# Side-chain variation in a minibinder against bacterial holo-[acyl-carrier-protein] synthase

The target is bacterial holo-[acyl-carrier-protein] synthase.

Target sequence: MIILNNFYPGVDIVDVDRIKSSIEKYQDKFLSKVFNKEEQDYCNSKSNPFIHFSGKFAAKEAVMKAVYSSKKLNSISFKDISIINDKNGVPIVFINGNSEKSINISISHTNDQAIAFAILKEK

Starting minibinder sequence: SNNEVLTPAEEAQAEREIQAITAAAADAAIAYKRRPSKETGERLLKEFEEEGAKLESDEAKEVYLLHLGMLKEIFQ

Computed backbone of the complex, before any changes:
């Protein structure tokens, strides 16, 4: 019998204005709840930080949906997930500080919306 | 193969293809949101299916089908 891996998808679409409004209204209260310092520094280094915050927010939502679909009912939250860009700009998923090679993501955006697709490979 | 044991090269190929098809799905979805219409959705699905047809690894083909299902839901 040959057993293939199980794959679990997640997708999320975020309005940039929603993220912008949350950051402007709640400032560090929102930022520190969702993003670590490295993520914030990365986004703030960009010419339009709100687009990049929105991309990372969508990516975290997509990852959580993929994890939930795998029937892993563990509590996982925004602060447990980090989306860190490598030297080529590729977003890499970290869970509790560890690189999570079982999860692939891609982020795309316009000025108005960000979207992320996630795929979890469960062995 | 009868054992489905992938060489390191085959594993690397599958990973590259999964990354590529996941990126293609994200690009298709955002392109649709930029200009939502029946015609845009049909064109983007056709293009995505063409990308899926290029996949060699079984794992990437499975991921493609999952992403295709999600794109069809988005394009409704």

All structures here are computed, and the effects on binding are predictions that no experiment has tested.

## Contacts along helices 1 and 3

The first variant applies R34->A to the starting sequence, the initial working design. R34, in binder helix 1, only grazes target H109 and T110. The variant is inferior by the score. The model finds no reliable placement for it, which suggests that the long, charged arginine contributes more than its light contact implies.

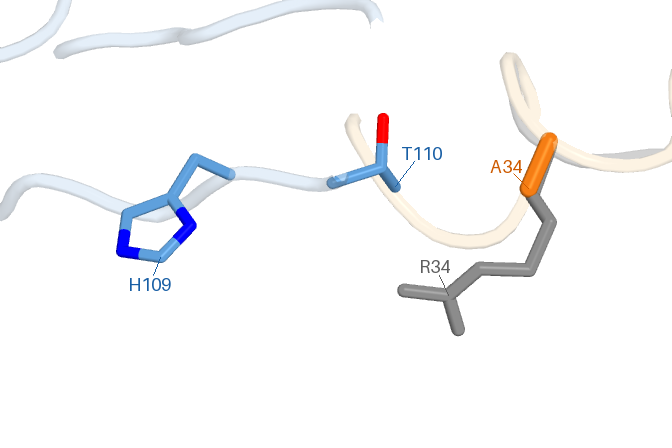
R34->A beside target H109 and T110, with the old side chain in gray, the new one in orange and target residues in blue. In every panel, a dashed line is a polar contact in that particular model; only those that persist from model to model count as bonds in the text.

In binder helix 3, V63->R replaces a valine that rests against target F7 and I119. This edit is predicted to impair binding, and valine stays. No dependable pose emerges, probably because a large, charged side chain is poorly suited to these hydrophobic neighbors.

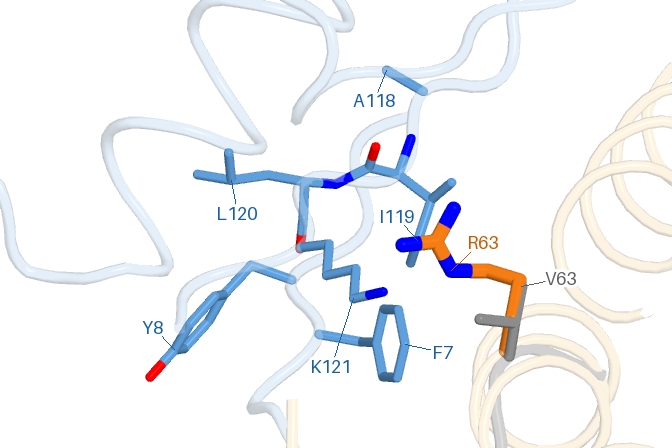
V63->R, with the variant laid onto the earlier design's pose, near target F7, Y8, I119 and K121.

A29->I enlarges a helix 1 alanine that lies against target I115 and F117. By the model, the variant is far less likely to bind. Its position on the target is uncertain. Although isoleucine matches the nonpolar surroundings, its branched side chain may need more room than the helix leaves.

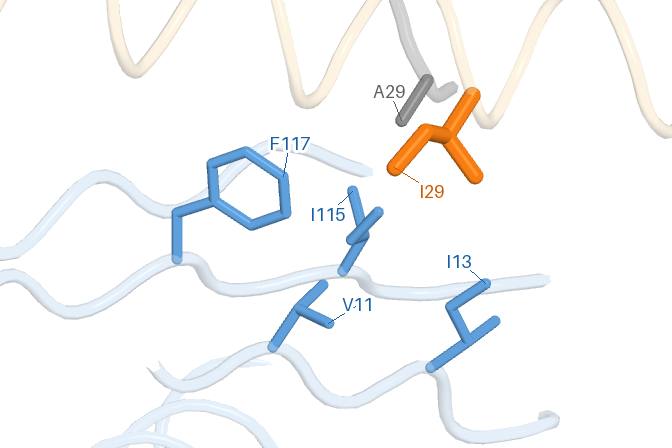
A29->I among target V11, I13, I115 and F117.

E59->K reverses a charge in helix 3, where the glutamate hydrogen-bonds to target N5, touches F7 and forms a salt bridge with K121. The result is inferior to the working design by the score. The complex cannot be modeled with confidence, plausibly because lysine removes the acidic partner of target K121 and puts a like charge nearby.

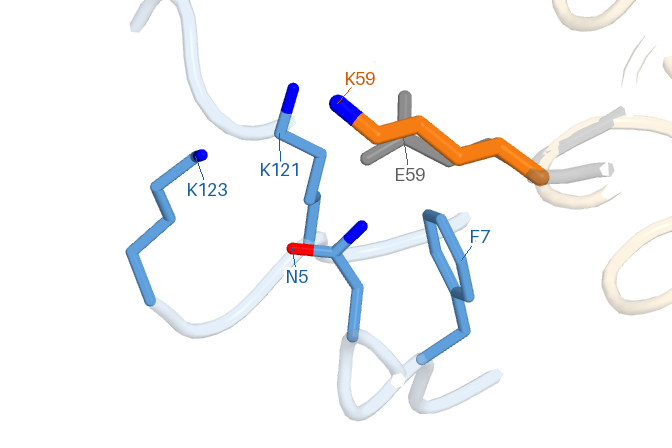
E59->K with target N5, F7, K121 and K123.

The same reversal in helix 1, E15->K, affects a residue in only marginal contact with target N104. Binding is predicted to be greatly impaired. The variant has no well-defined pose, and the original contact does not explain so large an effect, although longer-range electrostatics might.

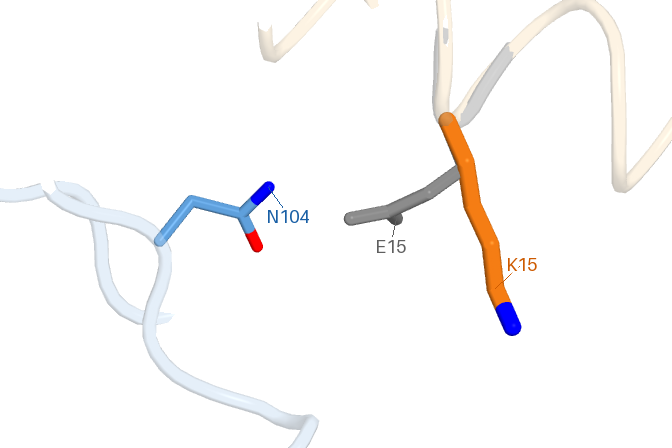
E15->K near target N104, with the variant superimposed on the earlier design's pose.

Binder A26 sits against target S106, and A26->R puts a long, basic side chain at this point of helix 1. The model rates the variant much less likely to bind and cannot place it reliably. Since a methyl group already reaches the target here, arginine probably crowds the two surfaces apart.

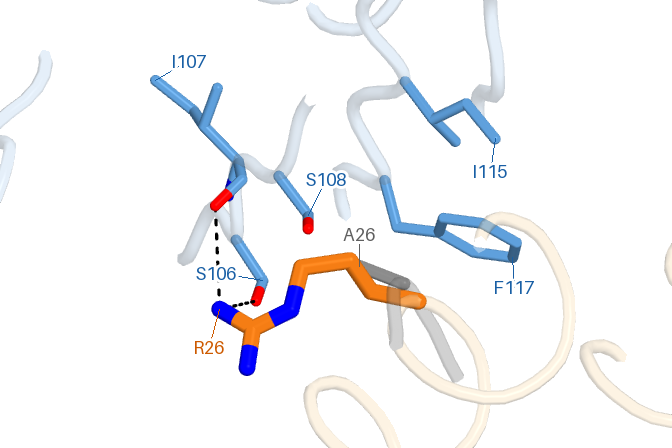
A26->R with target S106, I107, S108, I115 and F117.

E59->L makes nonpolar the helix 3 residue that meets target N5, F7 and K121. By the score, this variant is far inferior. No trustworthy pose results. Leucine could in principle lie against F7 but offers neither a hydrogen bond nor a salt bridge, so lost polar interactions may matter more here than charge repulsion alone.

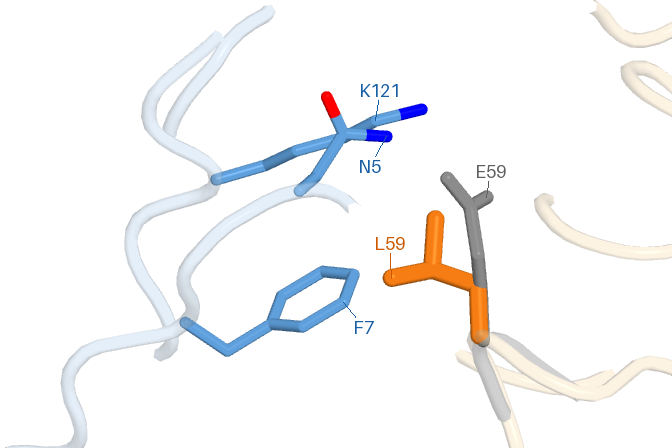
E59->L, with the variant laid onto the earlier design's pose, beside target N5, F7 and K121.

## The amino-terminal loop and helix 1

N2->E adds a negative charge to the binder's opening loop, where the asparagine brushes target I2. Predicted binding is essentially unchanged, and the edit is not carried forward. The glutamate makes no persistent contact with the target, as might be expected of a peripheral loop position.

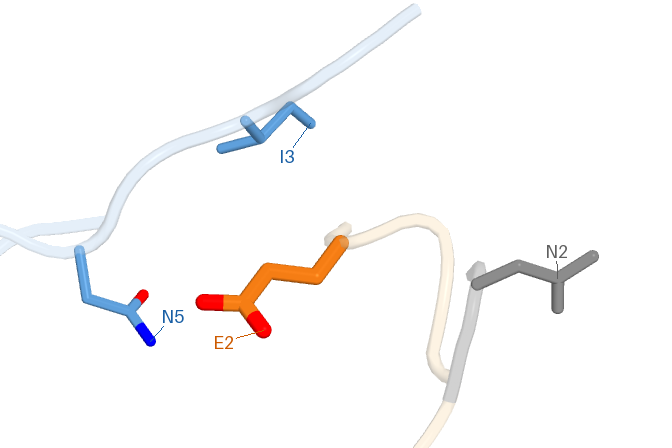
N2->E near target I3 and N5, with the old binder laid onto the new pose.

Q19->D shortens and charges a helix 1 residue that lightly touches target N104. The edit is predicted to impair binding severely, so the starting sequence remains the working design. The model settles on no clear pose. Aspartate's short reach and low helix propensity may both contribute, but the faint original contact does not establish a cause.

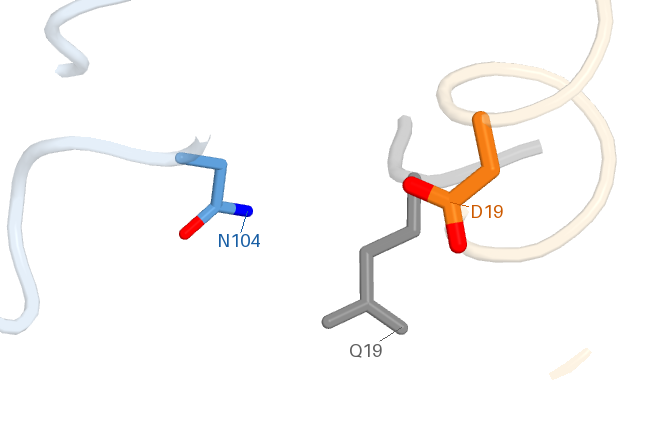
Q19->D beside target N104.

## Helix 3 and its target partners

E59->D keeps the carboxylate that engages target N5 and K121, on a side chain next to F7, but shortens that chain by one methylene. The variant is superior by the score and becomes the working design. Aspartate preserves the hydrogen bond to N5, the packing against F7 and the salt bridge with K121, so the contacts alone do not explain the gain. Together with the lysine and leucine variants, this suggests a preference for an acid, with the shorter one perhaps easier to hold in place.

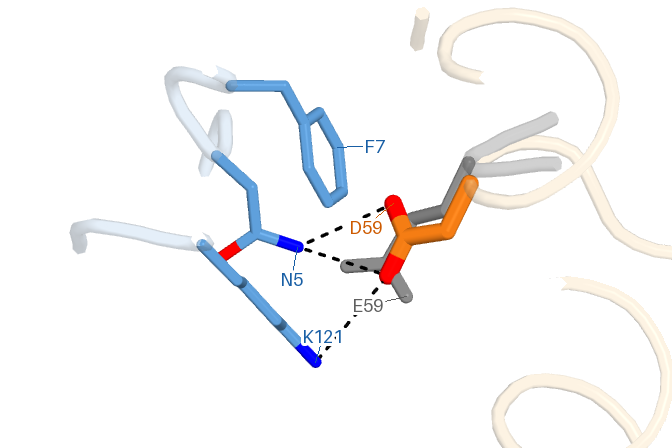
E59->D with target N5, F7 and K121.

Near the end of helix 3, I74->N substitutes an amide for an isoleucine that leans on target F117. This variant is far less likely to bind, by the model, and is set aside. Its pose is unresolved. Asparagine is similar in size, so the likely cost is the loss of a nonpolar surface against the aromatic ring.

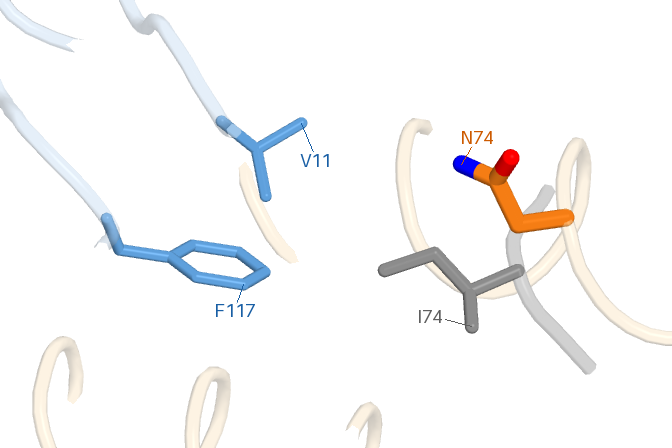
I74->N near target V11 and F117.

One helical turn away, M70->Q also introduces an amide, replacing a methionine that contacts target V11 in the working design. The edit is predicted to improve binding greatly and is carried forward with D59. Glutamine still lies against V11, while binder S1 gains contact with target N5 and binder K33 with target I13. A polar side chain of similar length may suit a partly exposed site and let the binder settle differently, although the local contact does not account for the size of the gain.

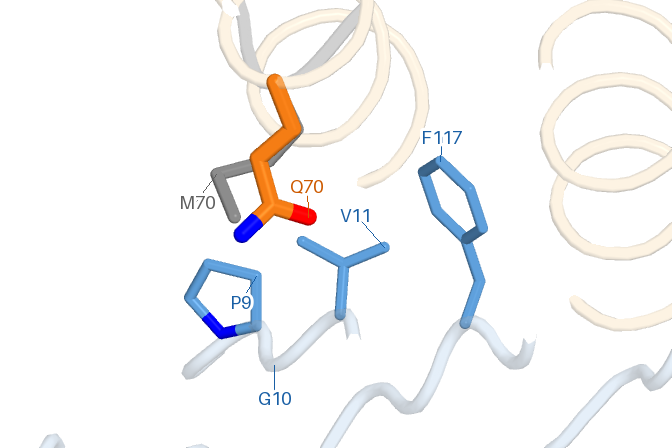
M70->Q with target P9, G10, V11 and F117.

I74->W places a large aromatic group where the binder's isoleucine meets target F117. The variant is far inferior by the score, and isoleucine is retained. Tryptophan reaches target V11, I13 and I115 as well as F117, but the distant contact between binder S1 and target N5 disappears. Its bulk may shift the whole binder, so touching more residues need not mean a better fit. With the asparagine result, this points to a need for a hydrophobic side chain of moderate size.

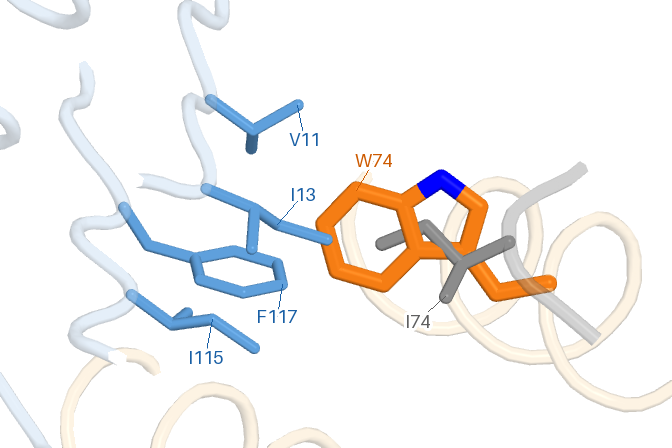
I74->W among target V11, I13, I115 and F117.

## Contacts around target S108 and F7

I30->A trims a helix 1 side chain that spreads over target S108, H109, T110, Q113 and I115. By the model, the variant is more likely to bind, and A30 joins D59 and Q70 in the working design. Alanine touches only S108 and H109, and the contacts of binder S1 with target N5 and binder A29 with target I115 are lost. New hydrogen bonds, however, link binder Q19 and the backbone of A23 to target S106, and binder R34 to the backbone of target H109. Removing bulk appears to let helix 1 settle within hydrogen-bonding range of this strand.

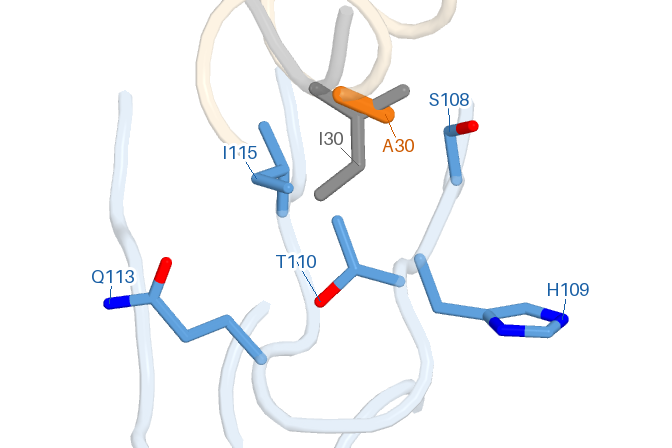
I30->A with target S108, H109, T110, Q113 and I115.

E62->G removes a helix 3 side chain that lies along target F7. A large impairment of binding is predicted, and the glutamate is kept. Glycine merely grazes target L4. The variant also lacks the hydrogen bond from binder D59 to target N5, and a salt bridge that binder E15 makes with target K121 in the working design. Lost packing and a more flexible helix could together loosen this end of the interface.

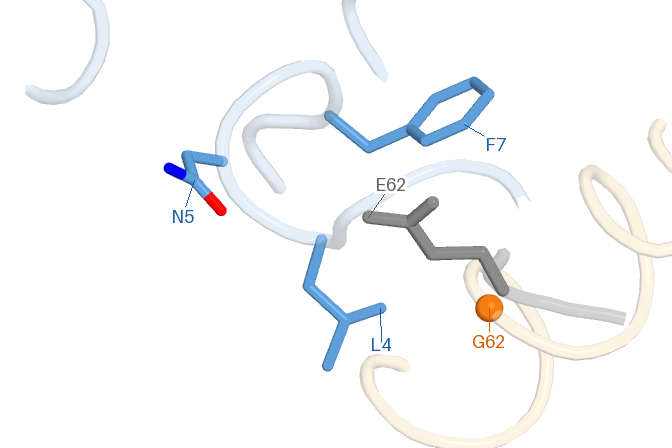
E62->G near target L4, N5 and F7.

A23->Y adds an aromatic ring at a helix 1 position whose backbone hydrogen-bonds to target S106. The variant is inferior by the score and is not adopted. The backbone bond survives, but binder D27 loses its hydrogen bond to target S108, suggesting that accommodating the ring disturbs the next turn of the helix.

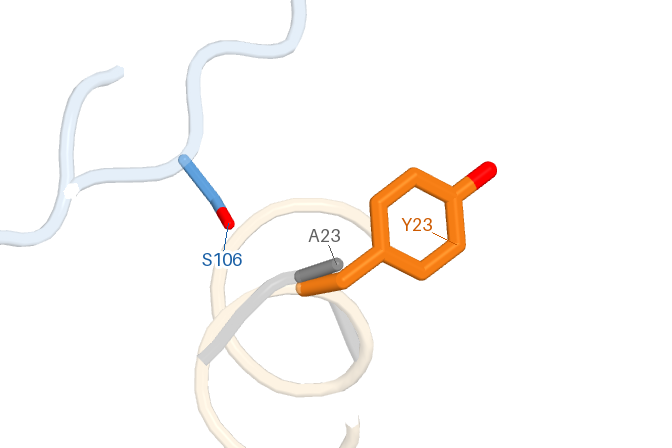
A23->Y beside target S106.

D59->V puts a branched, nonpolar residue in place of the helix 3 aspartate, which now hydrogen-bonds to target N5 and touches F7. The model makes this variant far less likely to bind, and aspartate stays. Valine keeps the F7 contact but cannot form the side-chain hydrogen bond, and binder H67 parts from target I119. As with leucine, hydrophobic character seems unable to replace the carboxylate.

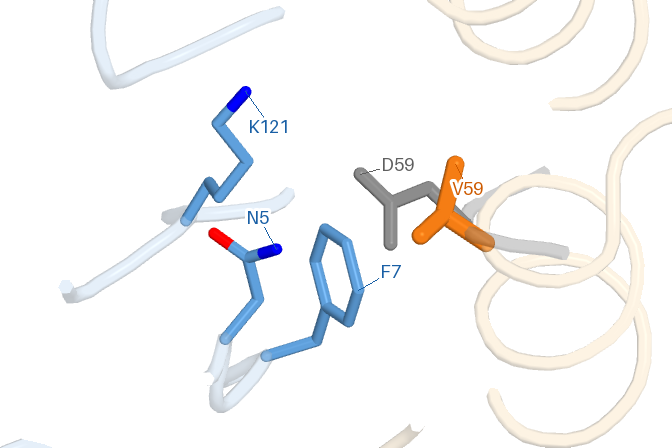
D59->V with target N5, F7 and K121.

## The interface as a whole

The best design carries I30->A/E59->D/M70->Q. It is far superior to the start by the score, and its interface is modeled with confidence.

Final sequence: SNNEVLTPAEEAQAEREIQAITAAAADAAAAYKRRPSKETGERLLKEFEEEGAKLESDDAKEVYLLHLGQLKEIFQ

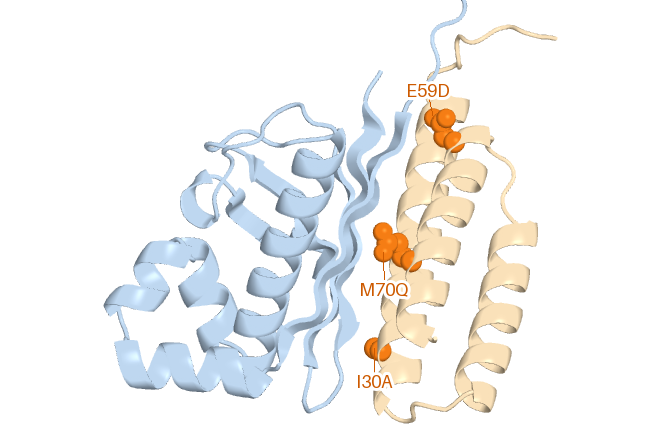
The whole final complex, with the target in pale blue, the binder in pale orange and the side chains changed by I30->A/E59->D/M70->Q as orange spheres.

The predictions favor a binder that covers the target's hydrophobic strand residues with two helices. Binder I18, E62, V63 and L66 surround target F7, while binder T22, A25, A29, H67, Q70, L71 and I74 gather around target F117. Several of these are never varied, so their roles rest on modeled contacts alone. Among those tested, the model prefers moderate aliphatic side chains at 63 and 74, and glutamine over methionine at 70.

Along helix 1, the predictions favor alanine at 23, 26, 29 and 30, with Q19, D27 and R34 supplying hydrogen bonds to the target from I105 to H109. Near target N5 and K121 they favor acidic binder residues, namely aspartate at 59 and glutamate at 15. The changes to avoid, by the model, are added bulk at those alanines, lysine at 15 or 59, a nonpolar residue at 59, arginine at 63, an amide or a large ring at 74, and the shortening of Q19 to aspartate, R34 to alanine or E62 to glycine.